The target is a phosphotransferase from Streptomyces, possibly a single domain of it: MTPDDDKEITALAGTLMRAYGLEPAEVTQIHGGTSTDNYRVTTHDGGVPWFAKVYRDVAQLPRERAAVELAEYARHGAVPVPAVRRTVDGDLVEAGGRLSMSLWEYIPDVHTAEGPMTNDRWRPGG

The starting binder is a nanobody (VHH) of 113 residues: DVQLQASGGGSVQAGGSLRLSCVASQNILRMETLGWYRQVPGSQRERVALILERILIYAGSVEGRFTISRDNAKNSIYLQMNNLKPEDSAVYYCRAFGDGYYWGQGTQVTVSS

Predicted structure:
Amino acid sequence: MTPDDDKEITALAGTLMRAYGLEPAEVTQIHGGTSTDNYRVTTHDGGVPWFAKVYRDVAQLPRERAAVELAEYARHGAVPVPAVRRTVDGDLVEAGGRLSMSLWEYIPDVHTAEGPMTNDRWRPGG
Amino acid sequence: DVQLQASGGGSVQAGGSLRLSCVASQNILRMETLGWYRQVPGSQRERVALILERILIYAGSVEGRFTISRDNAKNSIYLQMNNLKPEDSAVYYCRAFGDGYYWGQGTQVTVSS
């Protein structure tokens, strides 16, 4: 067993600090899909939790970016989907660093029951 | 070399609690990561909980039930396991990473229905 198993979490922590201006306190790995690794993240400032979606396949990144853009467009059209947190540079997706990711408001029933935050059906909390 | 000695395992009924301890032979302040892994026969070891500097990392399966902590003065790390379930039954290993990789001997946790 090698430290390679922990490299993604280390990269996630660094990206949250550098690209999002957040200082992570607790990171919980959530069951991910085939194309993403998903995490719930709390921060030392005590704010609301975040849902981090780490993309495994950079060749699919343009498709993933388009999906995040569509979700954000739908949210402004009053579809009840979680909001995307932009990077400090205003981007909806962080790419080009040690990993590529998007960051979303954490909504417990959506993230734990329904999987990734895209155009998939959303369900109310509870 | 760093030697790690894990203890605190045992048998408990579902819903119960256990506290695992791991004592290091050297100063744990020099370690980049400290944590607990577990293994069920026939499976790979899985990460349960880790301390990376000021960041605590948990497997989703233990969220809200397990708490990792450290006591630097005692060169120890701990895993408080609450609301234990039969699927938590495993051999638990403590691990440290710094100038090398160090594993403790396993301690068995058995949770009965």

The site on the target spans helical residues (Asp5, Asp6, Ile9, Thr10, Ala13), strand residues (Ala25 to Gln29, Arg40) and loop residues (Met1, Pro3, Asp4, Glu23, Pro24, His44). Numbering runs sequentially along each chain rather than following an antibody scheme. All structures and binding effects here are computed, and only experiments could confirm them. Each trial is compared with the parent, the best design up to that point.

Problem: What happens when the binder's CDR2 residue Leu50 is changed to Arg?

Solution: Computed binding is about the same, and the parent stays. Leu50 only grazes target Asp6, whereas Arg forms salt bridges with Asp5 and Asp6. Binder Arg47 and Arg95 already pair with Asp6, so another positive charge may add little.

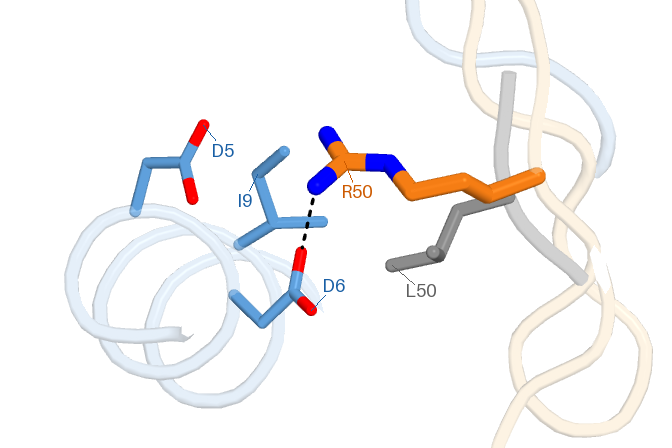
Leu50 to Arg near target Asp5, Asp6 and Ile9, with the old side chain gray, the new one orange and target residues blue. Each close-up shows one of several predicted models, with close polar atoms joined by dashes; the discussion ignores those that don't recur across predictions.

Problem: How does Ile55 to Thr, in the binder's CDR2, fare?

Solution: The substitution is expected to enhance affinity and is carried forward. Ile55 rests against target Pro24. Thr keeps that packing and adds a hydrogen bond to the Pro24 backbone, probably because it offers a hydroxyl on a similarly branched side chain.

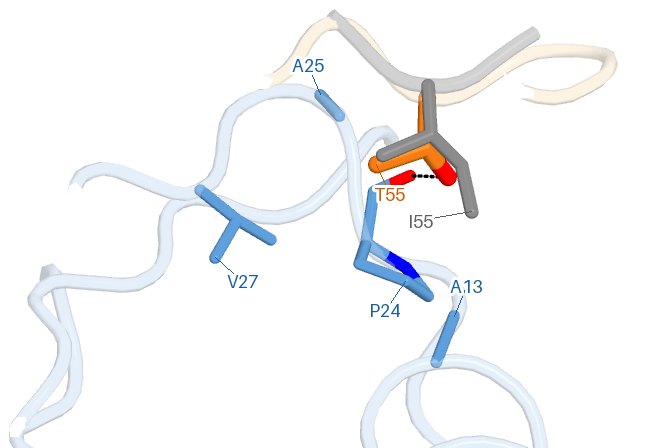
Ile55 to Thr near target Ala13, Pro24, Ala25 and Val27.

Problem: What follows from pairing binder Tyr58 to Arg in CDR2 with Tyr101 to Gly in CDR3?

Solution: The predicted effect is negative, so neither is kept. Arg58 preserves the backbone hydrogen bonds to target Val27 and Gln29 and adds a salt bridge with Glu26. However, Gly101 gives up the tyrosine's packing on target Pro3, and binder Glu63 no longer packs against target Thr28. Either substitution could be responsible.

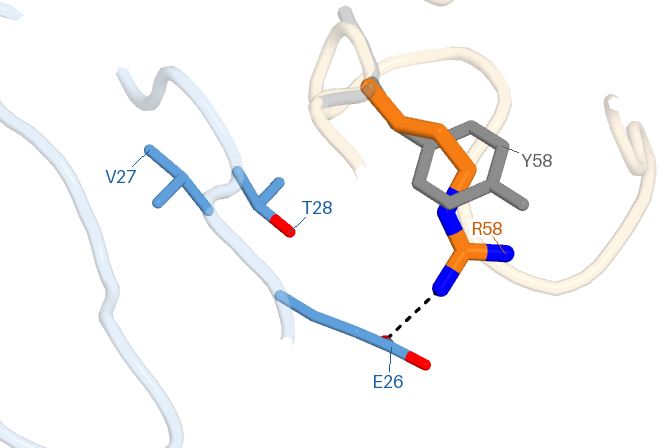
Tyr58 to Arg near target Glu26, Val27 and Thr28.

Problem: How does the binder respond to Leu56 to Met in CDR2 together with Arg95 to Lys in CDR3?

Solution: This pair scores below the parent and is dropped. Met56 makes the same backbone hydrogen bonds as Leu, to target Ala25 and Val27. Arg95 bridges target Asp5 and Asp6, but Lys reaches only Asp6, and binder Arg47 loses its hydrogen bond to the Asp5 backbone. Arginine's broad charged group may suit neighbouring carboxylates better, though a cost from Met cannot be excluded.

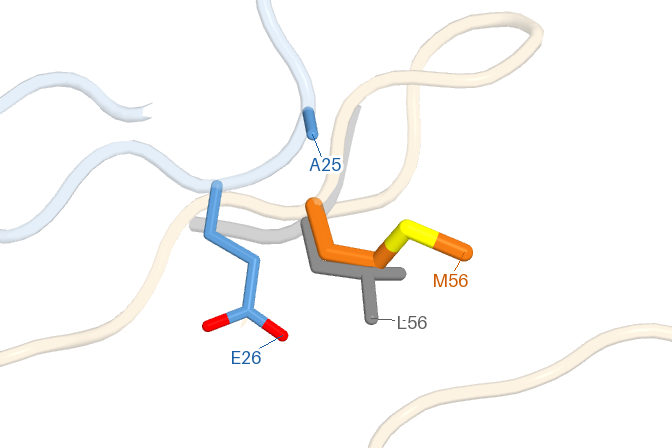
Leu56 to Met near target Ala25 and Glu26.

Problem: What does binder Tyr58 to Ile do on its own?

Solution: Computed binding goes down, and Tyr stays. Tyr58 makes backbone hydrogen bonds with target Val27 and Gln29, while Ile keeps only the Val27 pairing. Binder Gly60 also loses its backbone bond to Gln29, and binder Glu63 ends up near the like charge of target Glu26. A side chain can apparently unsettle strand pairing even when the bonds belong to the backbone.

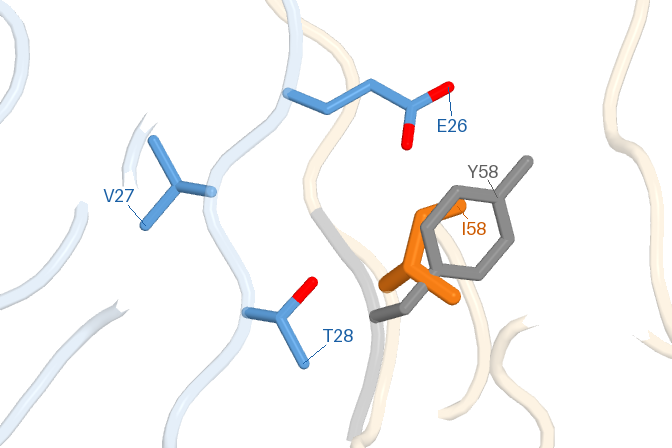
Tyr58 to Ile near target Glu26, Val27 and Thr28.

Problem: What is the effect of binder Thr55 to Lys?

Solution: The variant scores far below the parent and is discarded. Thr55 packs and hydrogen bonds at target Pro24, but with Lys the complex cannot be modelled reliably. A long, charged side chain plausibly fits poorly in a spot that accommodates compact Thr or Ile.

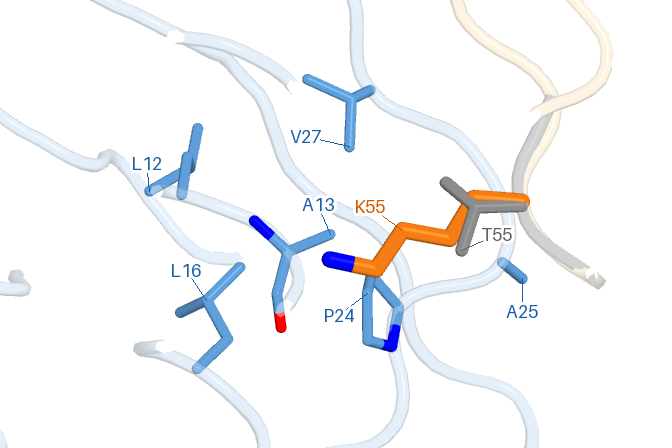
Thr55 to Lys, laid onto the parent's pose, near target Leu12, Ala13, Leu16, Pro24, Ala25 and Val27.

Problem: What comes of changing the binder's CDR2 residue Arg54 to Gly?

Solution: This is expected to reduce affinity sharply, so Arg remains. Arg54 forms a salt bridge with target Glu23, packs against His44 and hydrogen bonds to His44 through its own backbone. The Gly variant has no dependable binding geometry. Losing the side chain presumably removes both charge pairing and packing, and may loosen the loop.

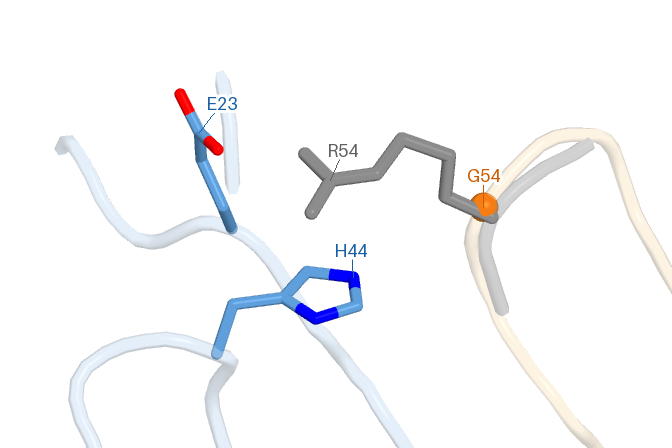
Arg54 to Gly near target Glu23 and His44.

Problem: How do binder Leu50 to Tyr and Arg95 to Trp behave in combination?

Solution: The predicted effect is strongly negative, and both are rejected. In the parent, Leu50 skims target Asp6 while Arg95 pairs with Asp5 and Asp6. The variant's placement on the target is uncertain. Bulky rings may crowd this acidic patch, and Trp cannot replace the positive charge, but the effects cannot be separated.

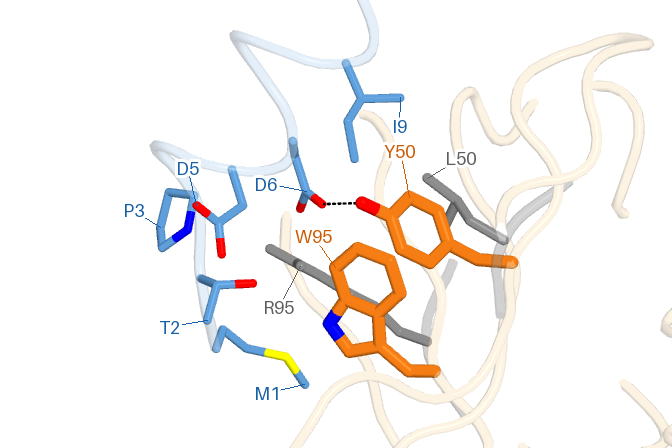
Leu50 to Tyr and Arg95 to Trp near target Met1, Thr2, Pro3, Asp5, Asp6 and Ile9.

Problem: What about binder Leu50 to Ile?

Solution: Computed binding goes down steeply, and the parent is retained. Both side chains make only glancing contact with target Asp6, and binder Leu56 even gains packing on target Glu26. The contacts do not explain the drop.

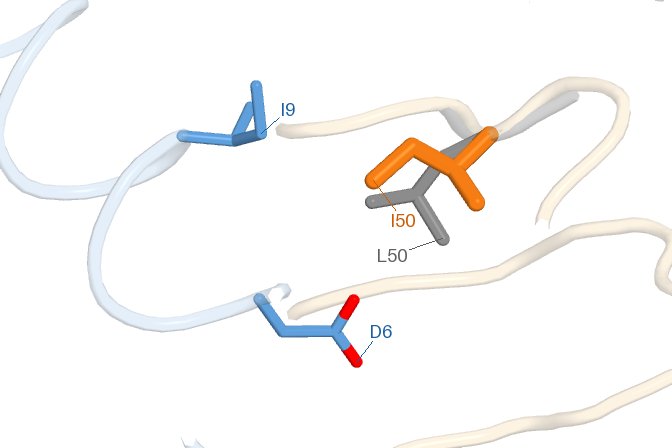
Leu50 to Ile near target Asp6 and Ile9.

Problem: How does binder Arg54 to Tyr compare with the parent?

Solution: It scores far lower and is set aside. The parent's contacts with target Glu23 and His44 give way to a complex with no trustworthy arrangement. A ring could in principle pack against His44, but Tyr has no positive charge for Glu23.

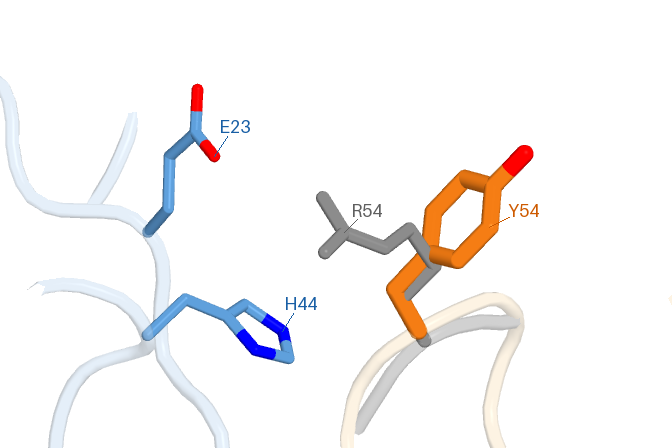
Arg54 to Tyr near target Glu23 and His44.

Problem: And binder Arg54 to His?

Solution: This substitution is also expected to reduce affinity greatly, and it is not adopted. Again the binder cannot be placed with confidence. His is shorter than Arg and mostly uncharged at neutral pH, making it a likely poor partner for target Glu23.

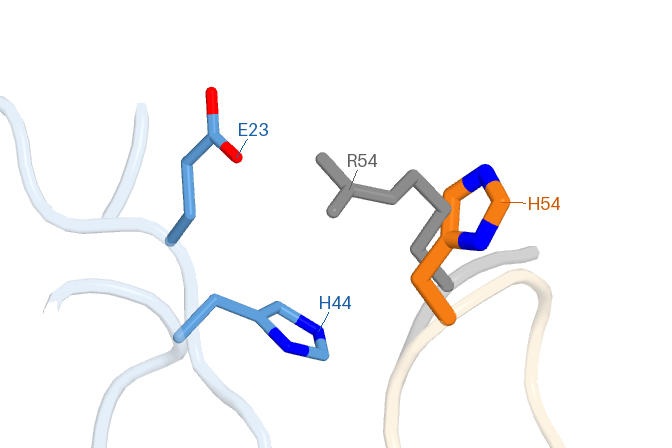
Arg54 to His near target Glu23 and His44.

Problem: What changes with binder Arg54 to Leu?

Solution: Computed binding falls a long way, so Arg54 stays. Leu keeps both the packing and the backbone hydrogen bond at target His44, and binder Phe97 gains contact with target Pro3, but the Glu23 salt bridge is gone. That points to charge pairing as the feature that Gly, Tyr, His and Leu all fail to supply.

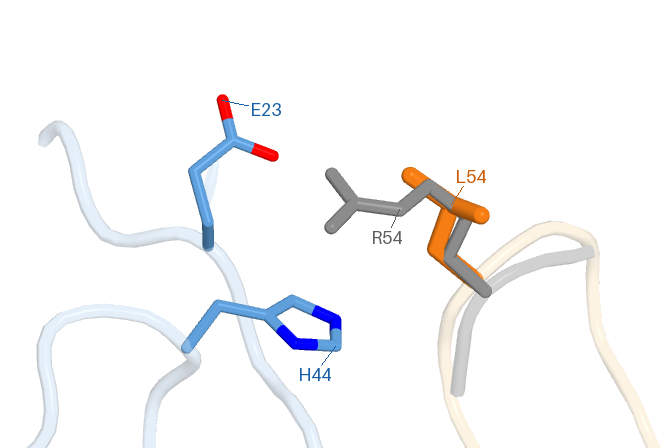
Arg54 to Leu near target Glu23 and His44.

Problem: What results from Ile57 to Val in the binder's CDR2?

Solution: The predicted effect is positive, and this variant becomes the parent. Ile57 packs against target Ile9, while Val touches both Ile9 and Val27. Binder Leu52 also gains contact with Ile9. Removing one carbon seems to let the nonpolar surfaces settle together more closely.

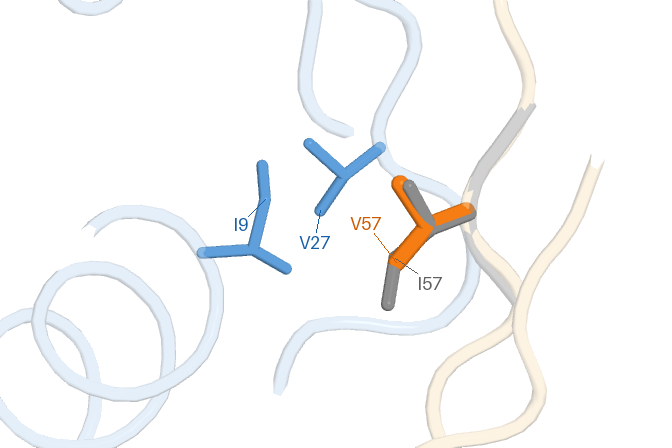
Ile57 to Val near target Ile9 and Val27.

Problem: How does the design fare with binder Thr55 to Ser?

Solution: It scores far below the parent, and Thr is kept. Ser preserves the hydrogen bond to the backbone of target Pro24 but loses the packing against that residue. Together with the Ile comparison, this suggests that threonine's methyl group and hydroxyl both contribute.

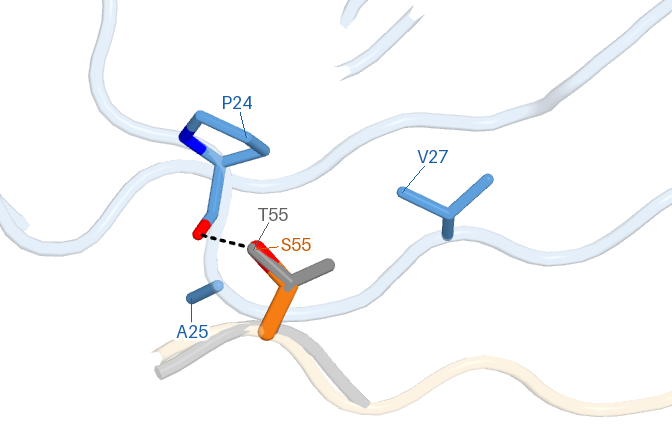
Thr55 to Ser near target Pro24, Ala25 and Val27.

Problem: What happens when binder Leu56 to Ser accompanies Tyr101 to Leu?

Solution: The combination is expected to reduce affinity and is not carried forward. Ser56 retains the backbone pairing with target Ala25 and Val27. Tyr101 packs on target Pro3 and hydrogen bonds to its backbone, whereas Leu lies against Met1 and Thr2 instead. Binder Tyr58 gains contact with target Glu26, but binder Leu52 loses Ile9. The losses may outweigh the gains, though neither substitution is tested alone.

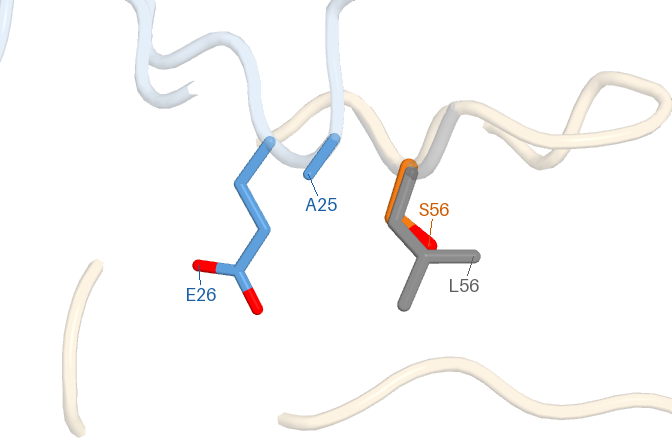
Leu56 to Ser near target Ala25 and Glu26.

Problem: What do binder Thr33 to Ser in CDR1 and Phe97 to Asn in CDR3 do together?

Solution: Computed binding goes up, and both are kept. Position 33 only brushes target Asp6 before and after, and position 97 has no persistent target contact as either Phe or Asn. Binder Arg47 even loses its hydrogen bond to the backbone of target Asp5. These contacts leave the gain unexplained, and neither substitution can be credited individually.

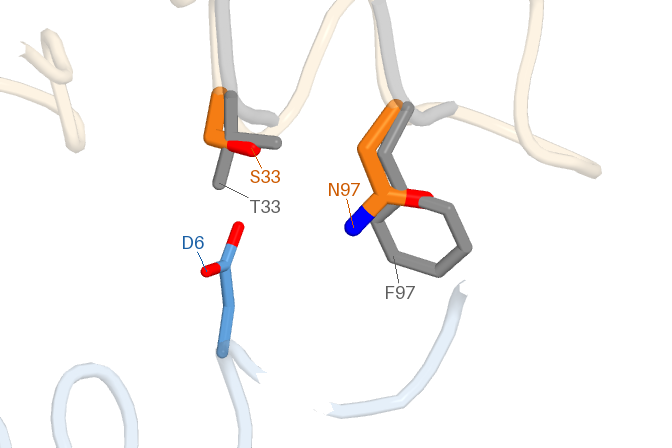
Thr33 to Ser and Phe97 to Asn, with target Asp6.

The best design overall carries Thr33 to Ser, Ile55 to Thr, Ile57 to Val and Phe97 to Asn. It scores far above the starting binder, and its interface is predicted with confidence.

Its sequence is: DVQLQASGGGSVQAGGSLRLSCVASQNILRMESLGWYRQVPGSQRERVALILERTLVYAGSVEGRFTISRDNAKNSIYLQMNNLKPEDSAVYYCRANGDGYYWGQGTQVTVSS

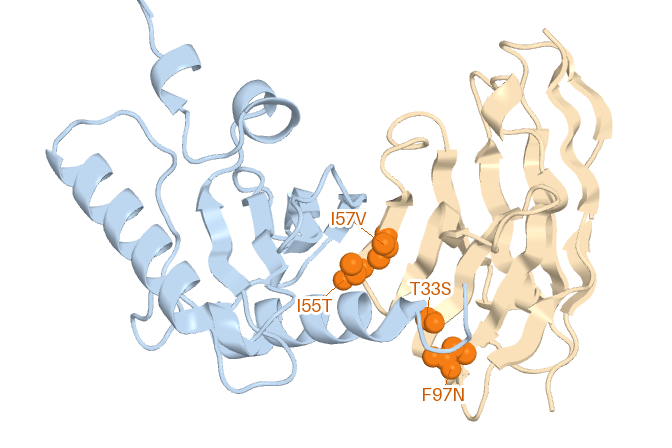
The whole final complex, with the target pale blue, the binder pale orange and the side chains that differ from the start as orange spheres.

The predictions favor a binder whose Leu56, Tyr58 and Gly60 pair backbone to backbone with target Ala25, Val27 and Gln29. Beside this strand, they favor Arg54 for target Glu23 and His44, Thr55 for both packing and hydrogen bonding at target Pro24, and a small nonpolar Val57 that joins Leu52 against target Ile9. Binder Arg47, Arg95 and Tyr37 engage target Asp6, while binder Glu63 meets target Thr28 and Arg40.

The predictions argue against uncharged residues at binder position 54, Lys or Ser at 55, and Ile at 50 or 58. Replacements of Leu56, Arg95 and Tyr101 fare poorly too, but are tested only in pairs. An added salt bridge does not guarantee better predicted binding. The best-explained gains come from small substitutions that refine the fit while preserving the strand pairing.